The surface this antibody Fv covers is made mostly of β-strands, with adjoining loops and a little helix, and it mixes acidic side chains with hydrophobic and polar ones. It belongs to a bacterial DUF4926 domain-containing protein.

Target sequence: MKFKLLETVVLTKDLKQYGLKRGDLGAIVEIYGSHNYEVEFVTADGHTQALVELNERDLRPVESRDIVSVRSLQATV

Starting Fv: VH: QVQLVQSGAEVKKPGASVKVSCKASGYTSRTSKIHWVRQAPGQGLEWMGYIRIFYGMPKYNEKFRGKATMTSDTSASTAYMELSSLRSDDTAVYYCARQAPGEGGWAYWGQGTTVTVSS VL: DIVMTQSPSTLSASVGDRVTITCKASQDIGDSLAWYQQKPGKAPKLLISDASSLQSGVPSRFSGSGSGTEFTLTISSLQPDDFATYFCQQNLGQPKTFGQGTKLEIK

In silico complex, binder last:
């Protein structure tokens, strides 16, 4: 089991249907077997942007030399 | 214990719609998914999609987009699936299943709802 | 879509036989595979998850193995209760997909 409940993880691919990009941070909120996880991505105001099942291949841990930055969701005109 | 109880069998004419329910009881997490699976007579199992009872927000197998509409009622702990524009090849048993926390498979299934579409 | 292909489609066997059912995935799914048993008129019953993890309450004569693209379900000594249809399911990607089934019949 690569990740633990409530661990912060980094998305390794874009999820265009949810407006998410590689590098976005999510949290492990459920574990499914050995390699699959429910991951929640939240905006700064606490709204759930996505709640998606992802494989460990789609995720990496936060690493000690990561710079954490903010990305705003793209506004719709 | 987690238990899934589905609505009773339905007989429909072509062109009608049907709404199948799946009531979940026992312990259920906020992130729990209710999957819908179709099995035509003498055929295999076909995943239709899922919904989370607490959040809604269905996810569809593209094969069934437009045919199936999944909704939920959080207060009743119930998932629904409506099938529209029924045809004879929609005749099947429709199951709901819950994905169990910590497991890679689906341990909890409803008893199935038989939908028969005949002219 | 990840296509799951089971073989054989039908298997005739006697009580006491060792039987093996194979499931092949169209792409590498790691160990993200489950096995179900289904009897007529009943919902599927989960036997194995994560390719080899036996579900609680399932007899130890059932075992699963494999990873990547090829998987097997083995029943080491067939019992009368084991005559059923068996399905594999991949849980790596969406849509979730099942094999076409293997009907295990009494000889």
């Amino acid at each position: 089991m690569k990740f633990k409940l409530l661990e912060t993880v980094v998305l390794t691919k874009d999820l265009k249907q949810y407006g998410l990009k590689r590098g976005d941070l999510g949290a492990i909120v459920e574990i499914y077997g050995s390699h699959n996880y429910e991951v929640e991505f939240v905006t700064a105001d606490g709204h759930t942007q996505a709640l998606v099942e992802l494989n460990e291949r789609d995720l990496r841990p936060v690493e000690s030399r990561d710079i954490v930055s903010v990305r705003s969701l793209q506004a719709t005109v | 214990q987690v238990q899934l109880v589905q609505s009773g069998a339905e007989v429909k004419k072509p062109g009608a719609s049907v709404k199948v329910s799946c009531k979940a009881s026992g312990y259920t997490s906020r992130t729990s998914k209710i999957h819908w699976v179709r099995q035509a007579p003498g055929q295999g199992l076909e995943w239709m999609g899922y919904i989370r009872i607490f959040y809604g927000m269905p996810k569809y197998n593209e094969k069934f987009r437009g045919k199936a509409t999944m909704t939920s009622d959080t207060s009743a702990s119930t998932a629904y699936m409506e099938l529209s524009s029924l045809r004879s090849d929609d005749t099947a048993v429709y199951y709901c299943a819950r994905q169990a926390p910590g497991e890679g498979g689906w341990a909890y299934w409803g008893q199935g709802t038989t939908v028969t579409v005949s002219s | 879509d990840i296509v799951m292909t089971q073989s054989p489609s039908t298997l005739s066997a006697s009580v006491g036989d060792r039987v093996t059912i194979t499931c092949k995935a169209s792409q590498d799914i790691g160990d993200s595979l489950a096995w179900y048993q289904q009897k007529p008129g009943k919902a599927p019953k989960l036997l194995i998850s994560d390719a080899s993890s036996l579900q609680s309450g399932v007899p130890s004569r059932f075992s699963g193995s494999g990873s990547g693209t090829e998987f097997t379900l083995t029943i080491s000594s067939l019992q009368p209760d084991d005559f059923a249809t068996y399905f594999c399911q991949q849980n790596l990607g969406q849509p979730k997909t099942f094999g076409q089934g293997t009907k295990l019949e009494i000889k």

Every structure and binding outcome here comes from computation, not experiment. Binder residues carry the prefix VH or VL, unprefixed residues are the target's, and numbering is sequential along each chain.

## Step 1: VH K59M and VH G102M

The starting design has no reliably modelled pose, so the old contacts are unknown. Following these replacements, the binder is predicted to bind about as tightly as before, and neither is kept. VH M59 rests against Q17 and Y18, while VH M102 forms backbone-to-backbone hydrogen bonds with I31 and G33, without evident benefit.

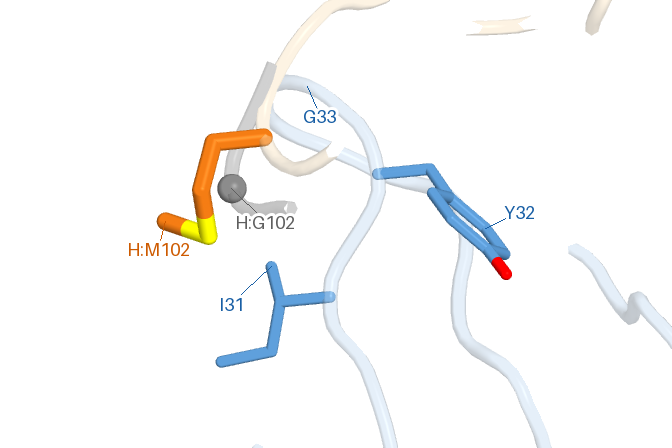
VH G102M near I31, Y32 and G33, with the old side chain gray, the new one orange and target residues blue. Dashes in these pictures mark polar contacts in a single prediction; the description keeps to bonds found in a majority of the models.

## Step 2: VH G104K

This CDR-H3 glycine has no known partners. Should it become lysine, recognition of the target is expected to deteriorate. The pose remains uncertain, so no contact explains the loss.

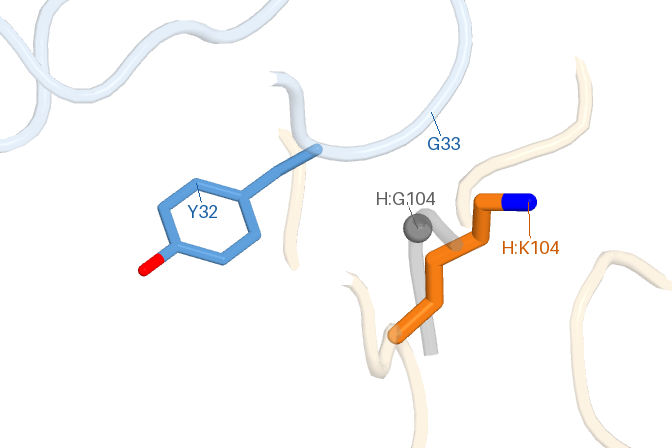
VH G104K beside Y32 and G33.

## Step 3: VH K33D, VH G102F and VL D50N

Three loops change, again with no old contacts to consult. This variant is predicted to bind less tightly than the running best, still the starting design. It too lacks a dependable pose, leaving the cause open.

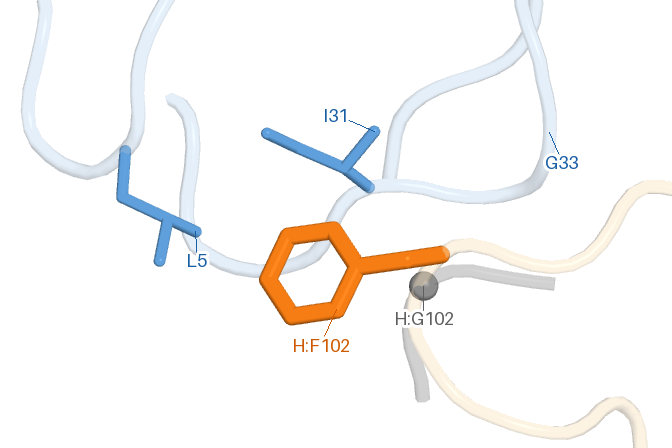
VH G102F with L5, I31 and G33.

## Step 4: VH R52F

A CDR-H2 arginine with unknown contacts becomes aromatic. Following this replacement, the binder is predicted to bind far more tightly, and it becomes the running best. VH F52 packs against E38 and L51. A flat ring probably covers the leucine and the glutamate's carbon stem better than a flexible, charged side chain does.

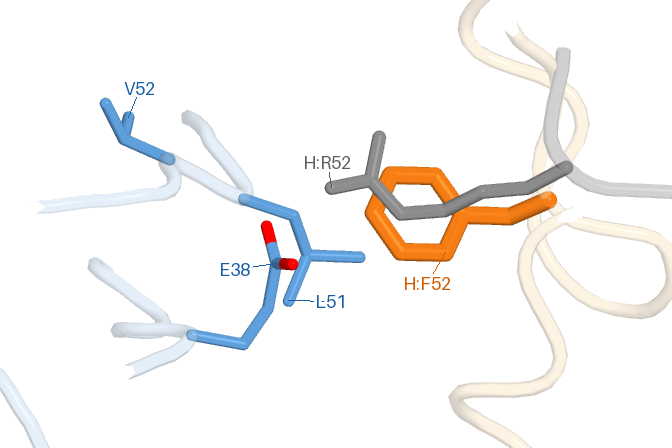
VH R52F beside E38, L51 and V52.

## Step 5: VL D50Y

The CDR-L2 aspartate lies against G33. Should it become tyrosine, predicted recognition deteriorates sharply. VL Y50 hydrogen-bonds to the G33 backbone, but VH G102 loses its backbone bonds to I31 and G33, and VH Q99 leaves Y32. The ring seems to displace CDR-H3, at a cost that new bonds elsewhere do not repay.

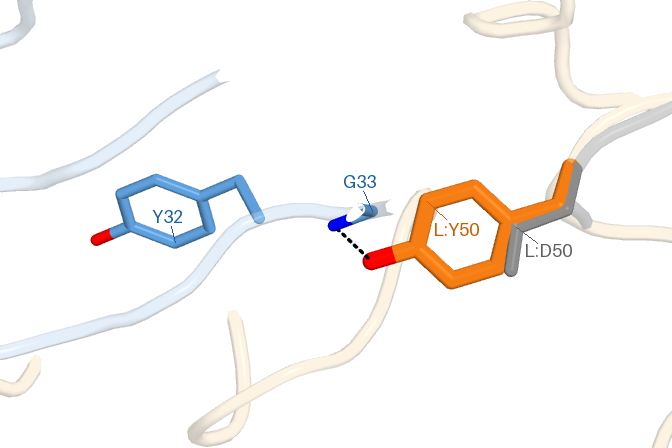
VL D50Y near Y32 and G33, with the old binder laid onto the new pose.

## Step 6: VL G30L

This CDR-L1 glycine only grazes R57. The leucine variant is predicted to bind more tightly than the running best and is carried forward. VL L30 packs against H35 and R57, probably filling space that glycine leaves empty, though contacts also shift elsewhere.

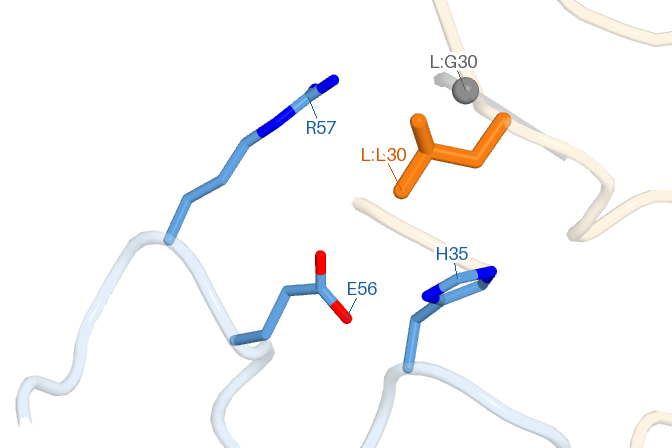
VL G30L with H35, E56 and R57.

## Step 7: VH K33P and VL G93D

VH K33 lies against Y32 and forms salt bridges with E38 and E53, while VL G93 brushes N55. Following both replacements, the binder is expected to bind more tightly, and both are kept. VH P33 makes little contact, VL D93 hydrogen-bonds to N55, and VH S29 and VH T31 gain hydrogen bonds to E30. Proline may reshape CDR-H1 usefully, but neither replacement is tested alone.

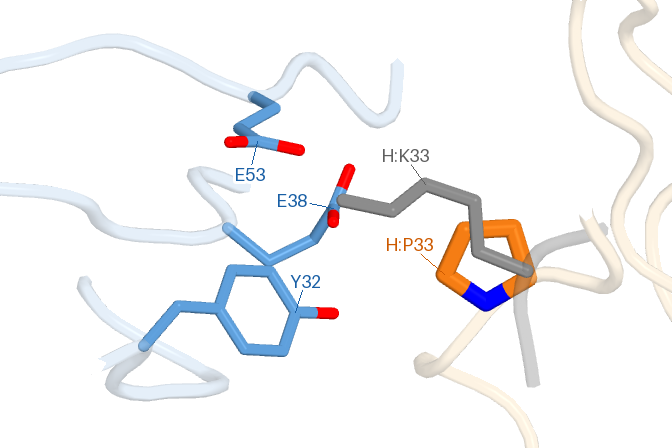
VH K33P near Y32, E38 and E53.

## Step 8: VH P33A and VL S32T

VH P33 lightly touches Y32 and E38, as VL S32 does H35 and N36. Should both be replaced, recognition is predicted to deteriorate. VH A33 only skims Y32, while VL T32 packs against H35 and VH K59 reaches Y18 and L51. These contacts do not explain the decline.

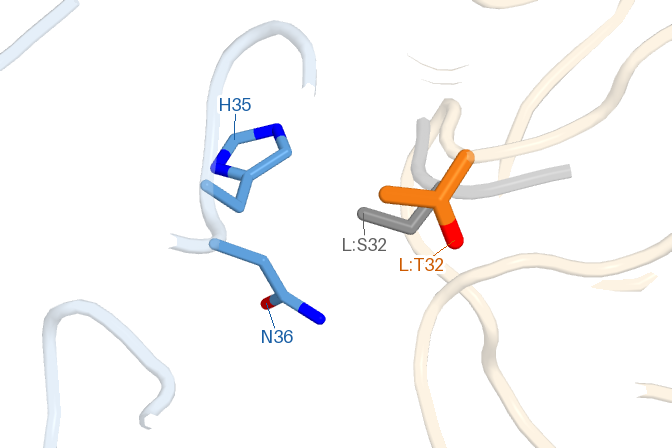
VL S32T beside H35 and N36.

## Step 9: VL L92D

The CDR-L3 leucine rests on N55, and its backbone hydrogen-bonds to N36 and N55. The aspartate variant is modelled as binding less tightly than the running best. Of those contacts, only the N36 bond survives, suggesting that a short, charged side chain cannot supply the packing this spot favors.

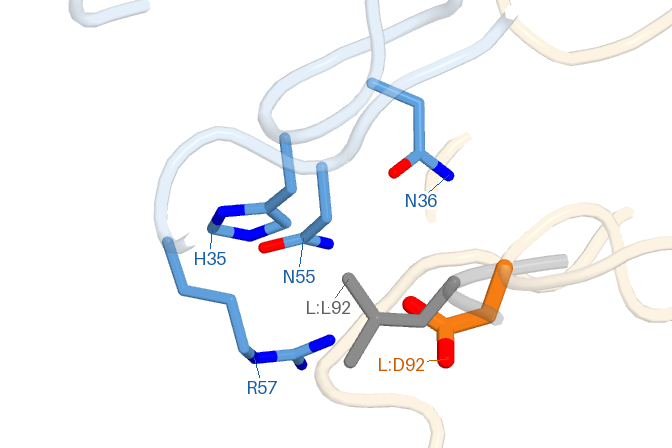
VL L92D among H35, N36, N55 and R57.

## Step 10: VH P33D, VH Y50R and VH E103R

All three old residues make glancing contacts: VH P33 with Y32 and E38, VH Y50 around L51, and VH E103 with I31 through G33. Following these replacements, predicted binding weakens. VH R50 hydrogen-bonds to the L51 backbone and VH R103 adds nothing, while VH D33 sits close to E38 and E53. Repulsion among these acids plausibly contributes.

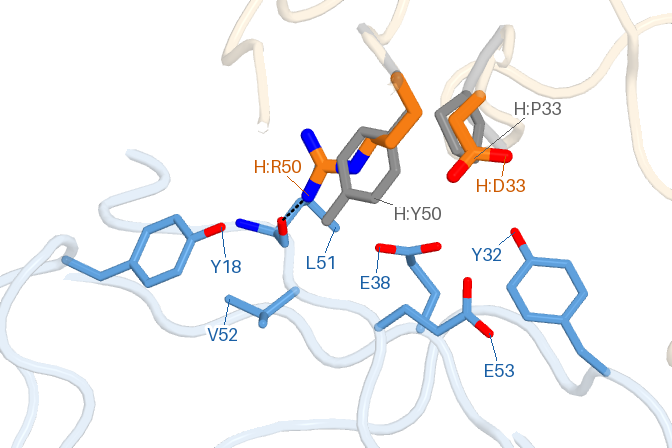
VH Y50R and VH P33D near Y32, E38, L51 and E53.

## Step 11: VH T31I, VH Y55F and VL D28Q

VH T31 packs against V29, E30 and L51 and hydrogen-bonds to E30. VH Y55 covers T48 and L51, and VL D28 forms a salt bridge with R57. Should all three change, recognition is expected to deteriorate greatly. VH F55 keeps its packing, but VH I31 and VL Q28 hardly reach the target, so lost polar contacts at those two sites are the likelier cause.

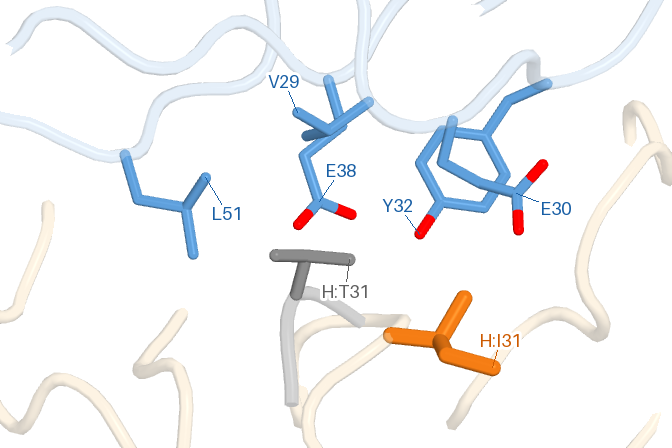
VH T31I with V29, E30, Y32, E38 and L51.

## Step 12: VL D50H

In the running best, this aspartate just brushes G33 and S34. The histidine variant is predicted to bind far less tightly. VL H50 presses on G33, while VH T31 loses its packing with L51 and VL L30 with R57. As with tyrosine, a ring here appears to push the Fv out of position, although losing the charge may also matter.

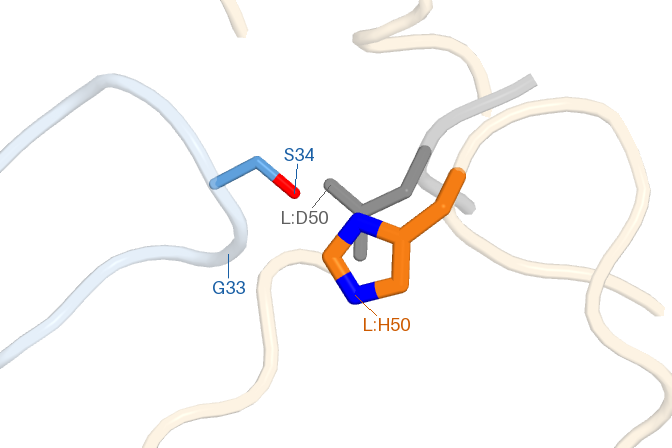
VL D50H beside G33 and S34.

## Step 13: VH T31H

The threonine contacts V29, E30 and L51, with a hydrogen bond to E30. Following its replacement, the binder is predicted to bind about as tightly as the running best, which stays unchanged. VH H31 keeps the packing and bonds through its backbone to Y32, apparently an even trade.

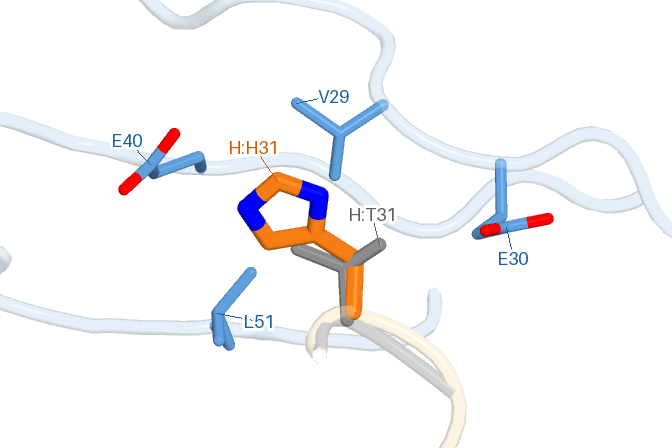
VH T31H near V29, E30, E40 and L51.

## Step 14: VH M57N, VL L92T and VL Q94R

VH M57 lies on T48 and A50, VL L92 engages N36 and N55, and VL Q94 grazes E53. Should these replacements be made, computed recognition deteriorates steeply. VL R94 gains a salt bridge with E53, but VH N57 moves to L51 and VL T92 loses both backbone bonds. The losses probably outweigh the new charge pair.

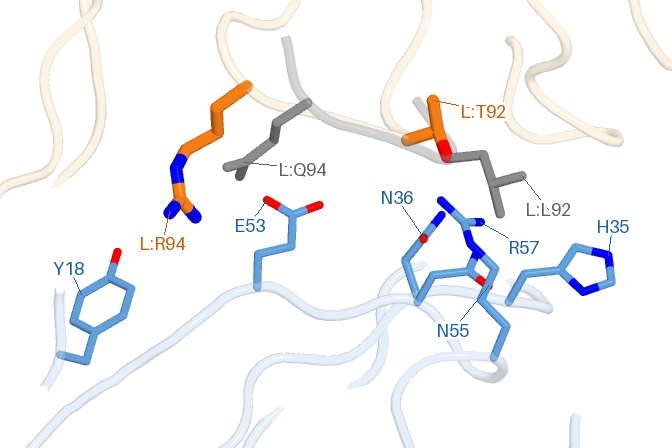
VL L92T and VL Q94R near N36, E53, N55 and R57.

## Step 15: VH S32R, VL L92F and VL Q94E

VH S32 scarcely reaches E30 and Y32, VL L92 holds N36 and N55, and VL Q94 skims E53. This variant is predicted to bind more tightly and becomes the running best. VH R32 packs against E30 and Y32 and forms a salt bridge with E30. VL F92 keeps the N36 bond and covers N55 and R57. Together these gains seem to offset placing VL E94 near the like-charged E53 and losing the VL D28 salt bridge and VL D93 hydrogen bond.

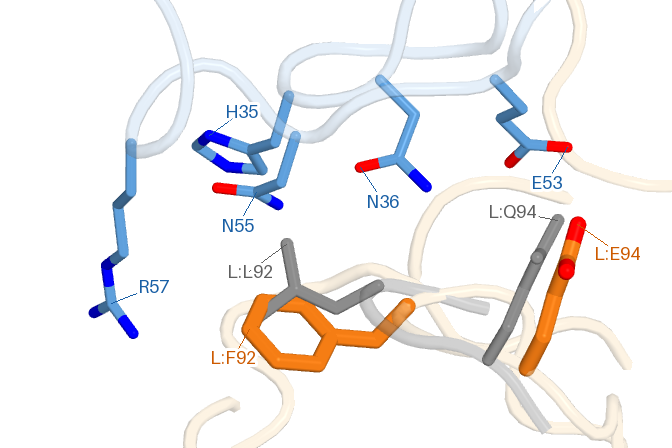
VL L92F and VL Q94E near N36, E53, N55 and R57.

## Step 16: VH R32Y, VH P33R and VH F52Y

VH R32 pairs with E30, VH P33 brushes Y32 and E38, and VH F52 covers E38 and L51. Following these replacements, the binder is expected to bind far less tightly. VH R33 forms salt bridges with E38 and E53 and VH Y52 adds hydrogen bonds, but VH Y32 nearly lets go of E30. That loss, or the cost of burying more polar groups, may be responsible.

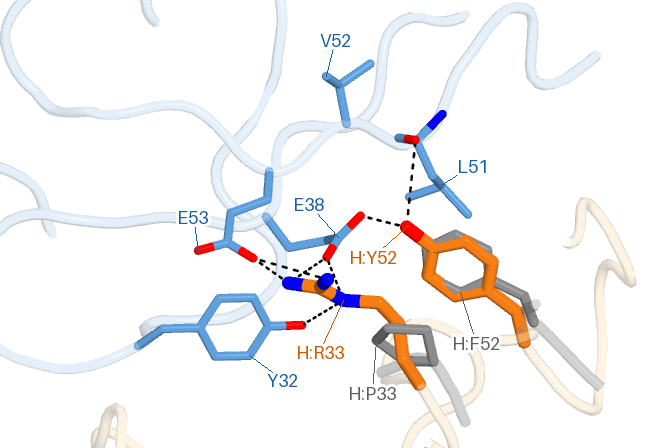
VH F52Y and VH P33R with Y32, E38, L51 and E53.

## Step 17: VH Y55F

This tyrosine packs against T48 and L51. Should it become phenylalanine, recognition is predicted to continue essentially unaltered, so tyrosine stays. VH F55 touches the same residues, suggesting that the ring does the work and the hydroxyl is dispensable.

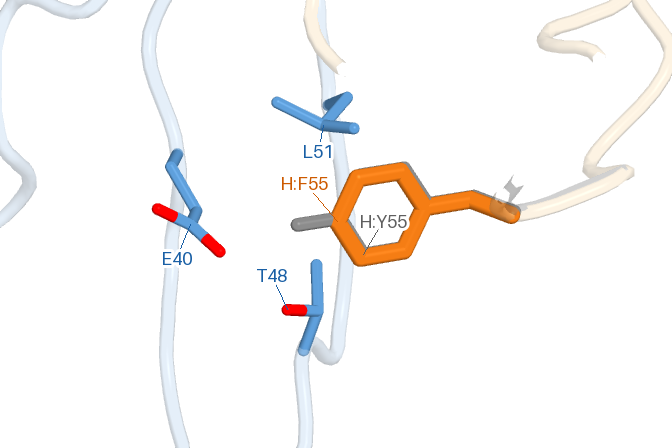
VH Y55F beside E40, T48 and L51.

## Step 18: VH S29Y

The serine hydrogen-bonds to E30. The tyrosine variant is predicted to bind less tightly than the running best. VH Y29 makes only faint contact with E30, probably because its longer side chain carries the hydroxyl out of bonding position.

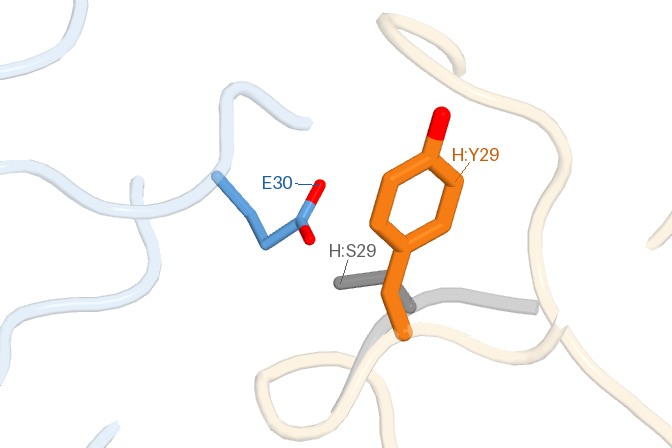
VH S29Y next to E30.

## What this target wants from a binder

The best design overall comes from step 15 and is predicted to bind far more tightly than the start, with a confidently modelled interface. It carries VH S32R, VH K33P, VH R52F, VL G30L, VL L92F, VL G93D and VL Q94E.

Final Fv: VH: QVQLVQSGAEVKKPGASVKVSCKASGYTSRTRPIHWVRQAPGQGLEWMGYIFIFYGMPKYNEKFRGKATMTSDTSASTAYMELSSLRSDDTAVYYCARQAPGEGGWAYWGQGTTVTVSS VL: DIVMTQSPSTLSASVGDRVTITCKASQDILDSLAWYQQKPGKAPKLLISDASSLQSGVPSRFSGSGSGTEFTLTISSLQPDDFATYFCQQNFDEPKTFGQGTKLEIK

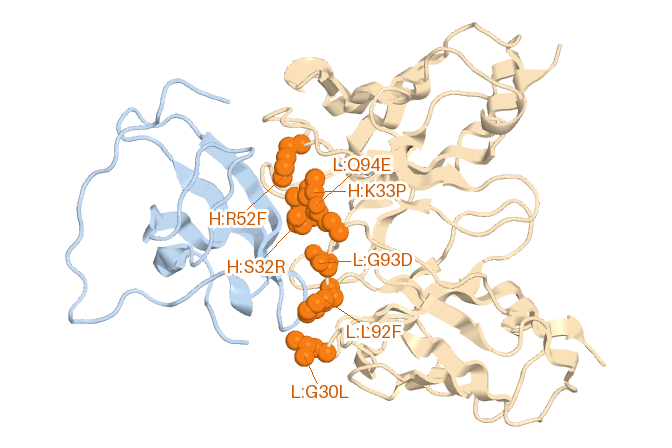
The final complex, with the target pale blue, the binder pale orange and side chains that differ from the start as orange spheres.

The predictions favor hydrophobic cover in two places. Around L51, phenylalanine at VH 52 brings a large gain, flanked by an aromatic ring at VH 55 and methionine at VH 57. Around H35, N55 and R57, they favor leucine at VL 30 and a large nonpolar side chain at VL 92.

Polar contacts complete the modelled interface. E30 is met by a small hydrogen-bond donor at VH 29, threonine at VH 31 (histidine also serves) and arginine at VH 32. That arginine, like the proline at VH 33, is supported only in combination. The VH G102 backbone pairs with I31 and G33, the CDR-L3 backbone with N36, and VL K96 with E53.

The predictions argue against rings at VL 50, bulk at VH 29, short polar residues at VL 92 and probably an acid at VH 33. Despite the target's glutamates, adding salt bridges does not ensure better predicted binding when existing packing and hydrogen bonds are given up.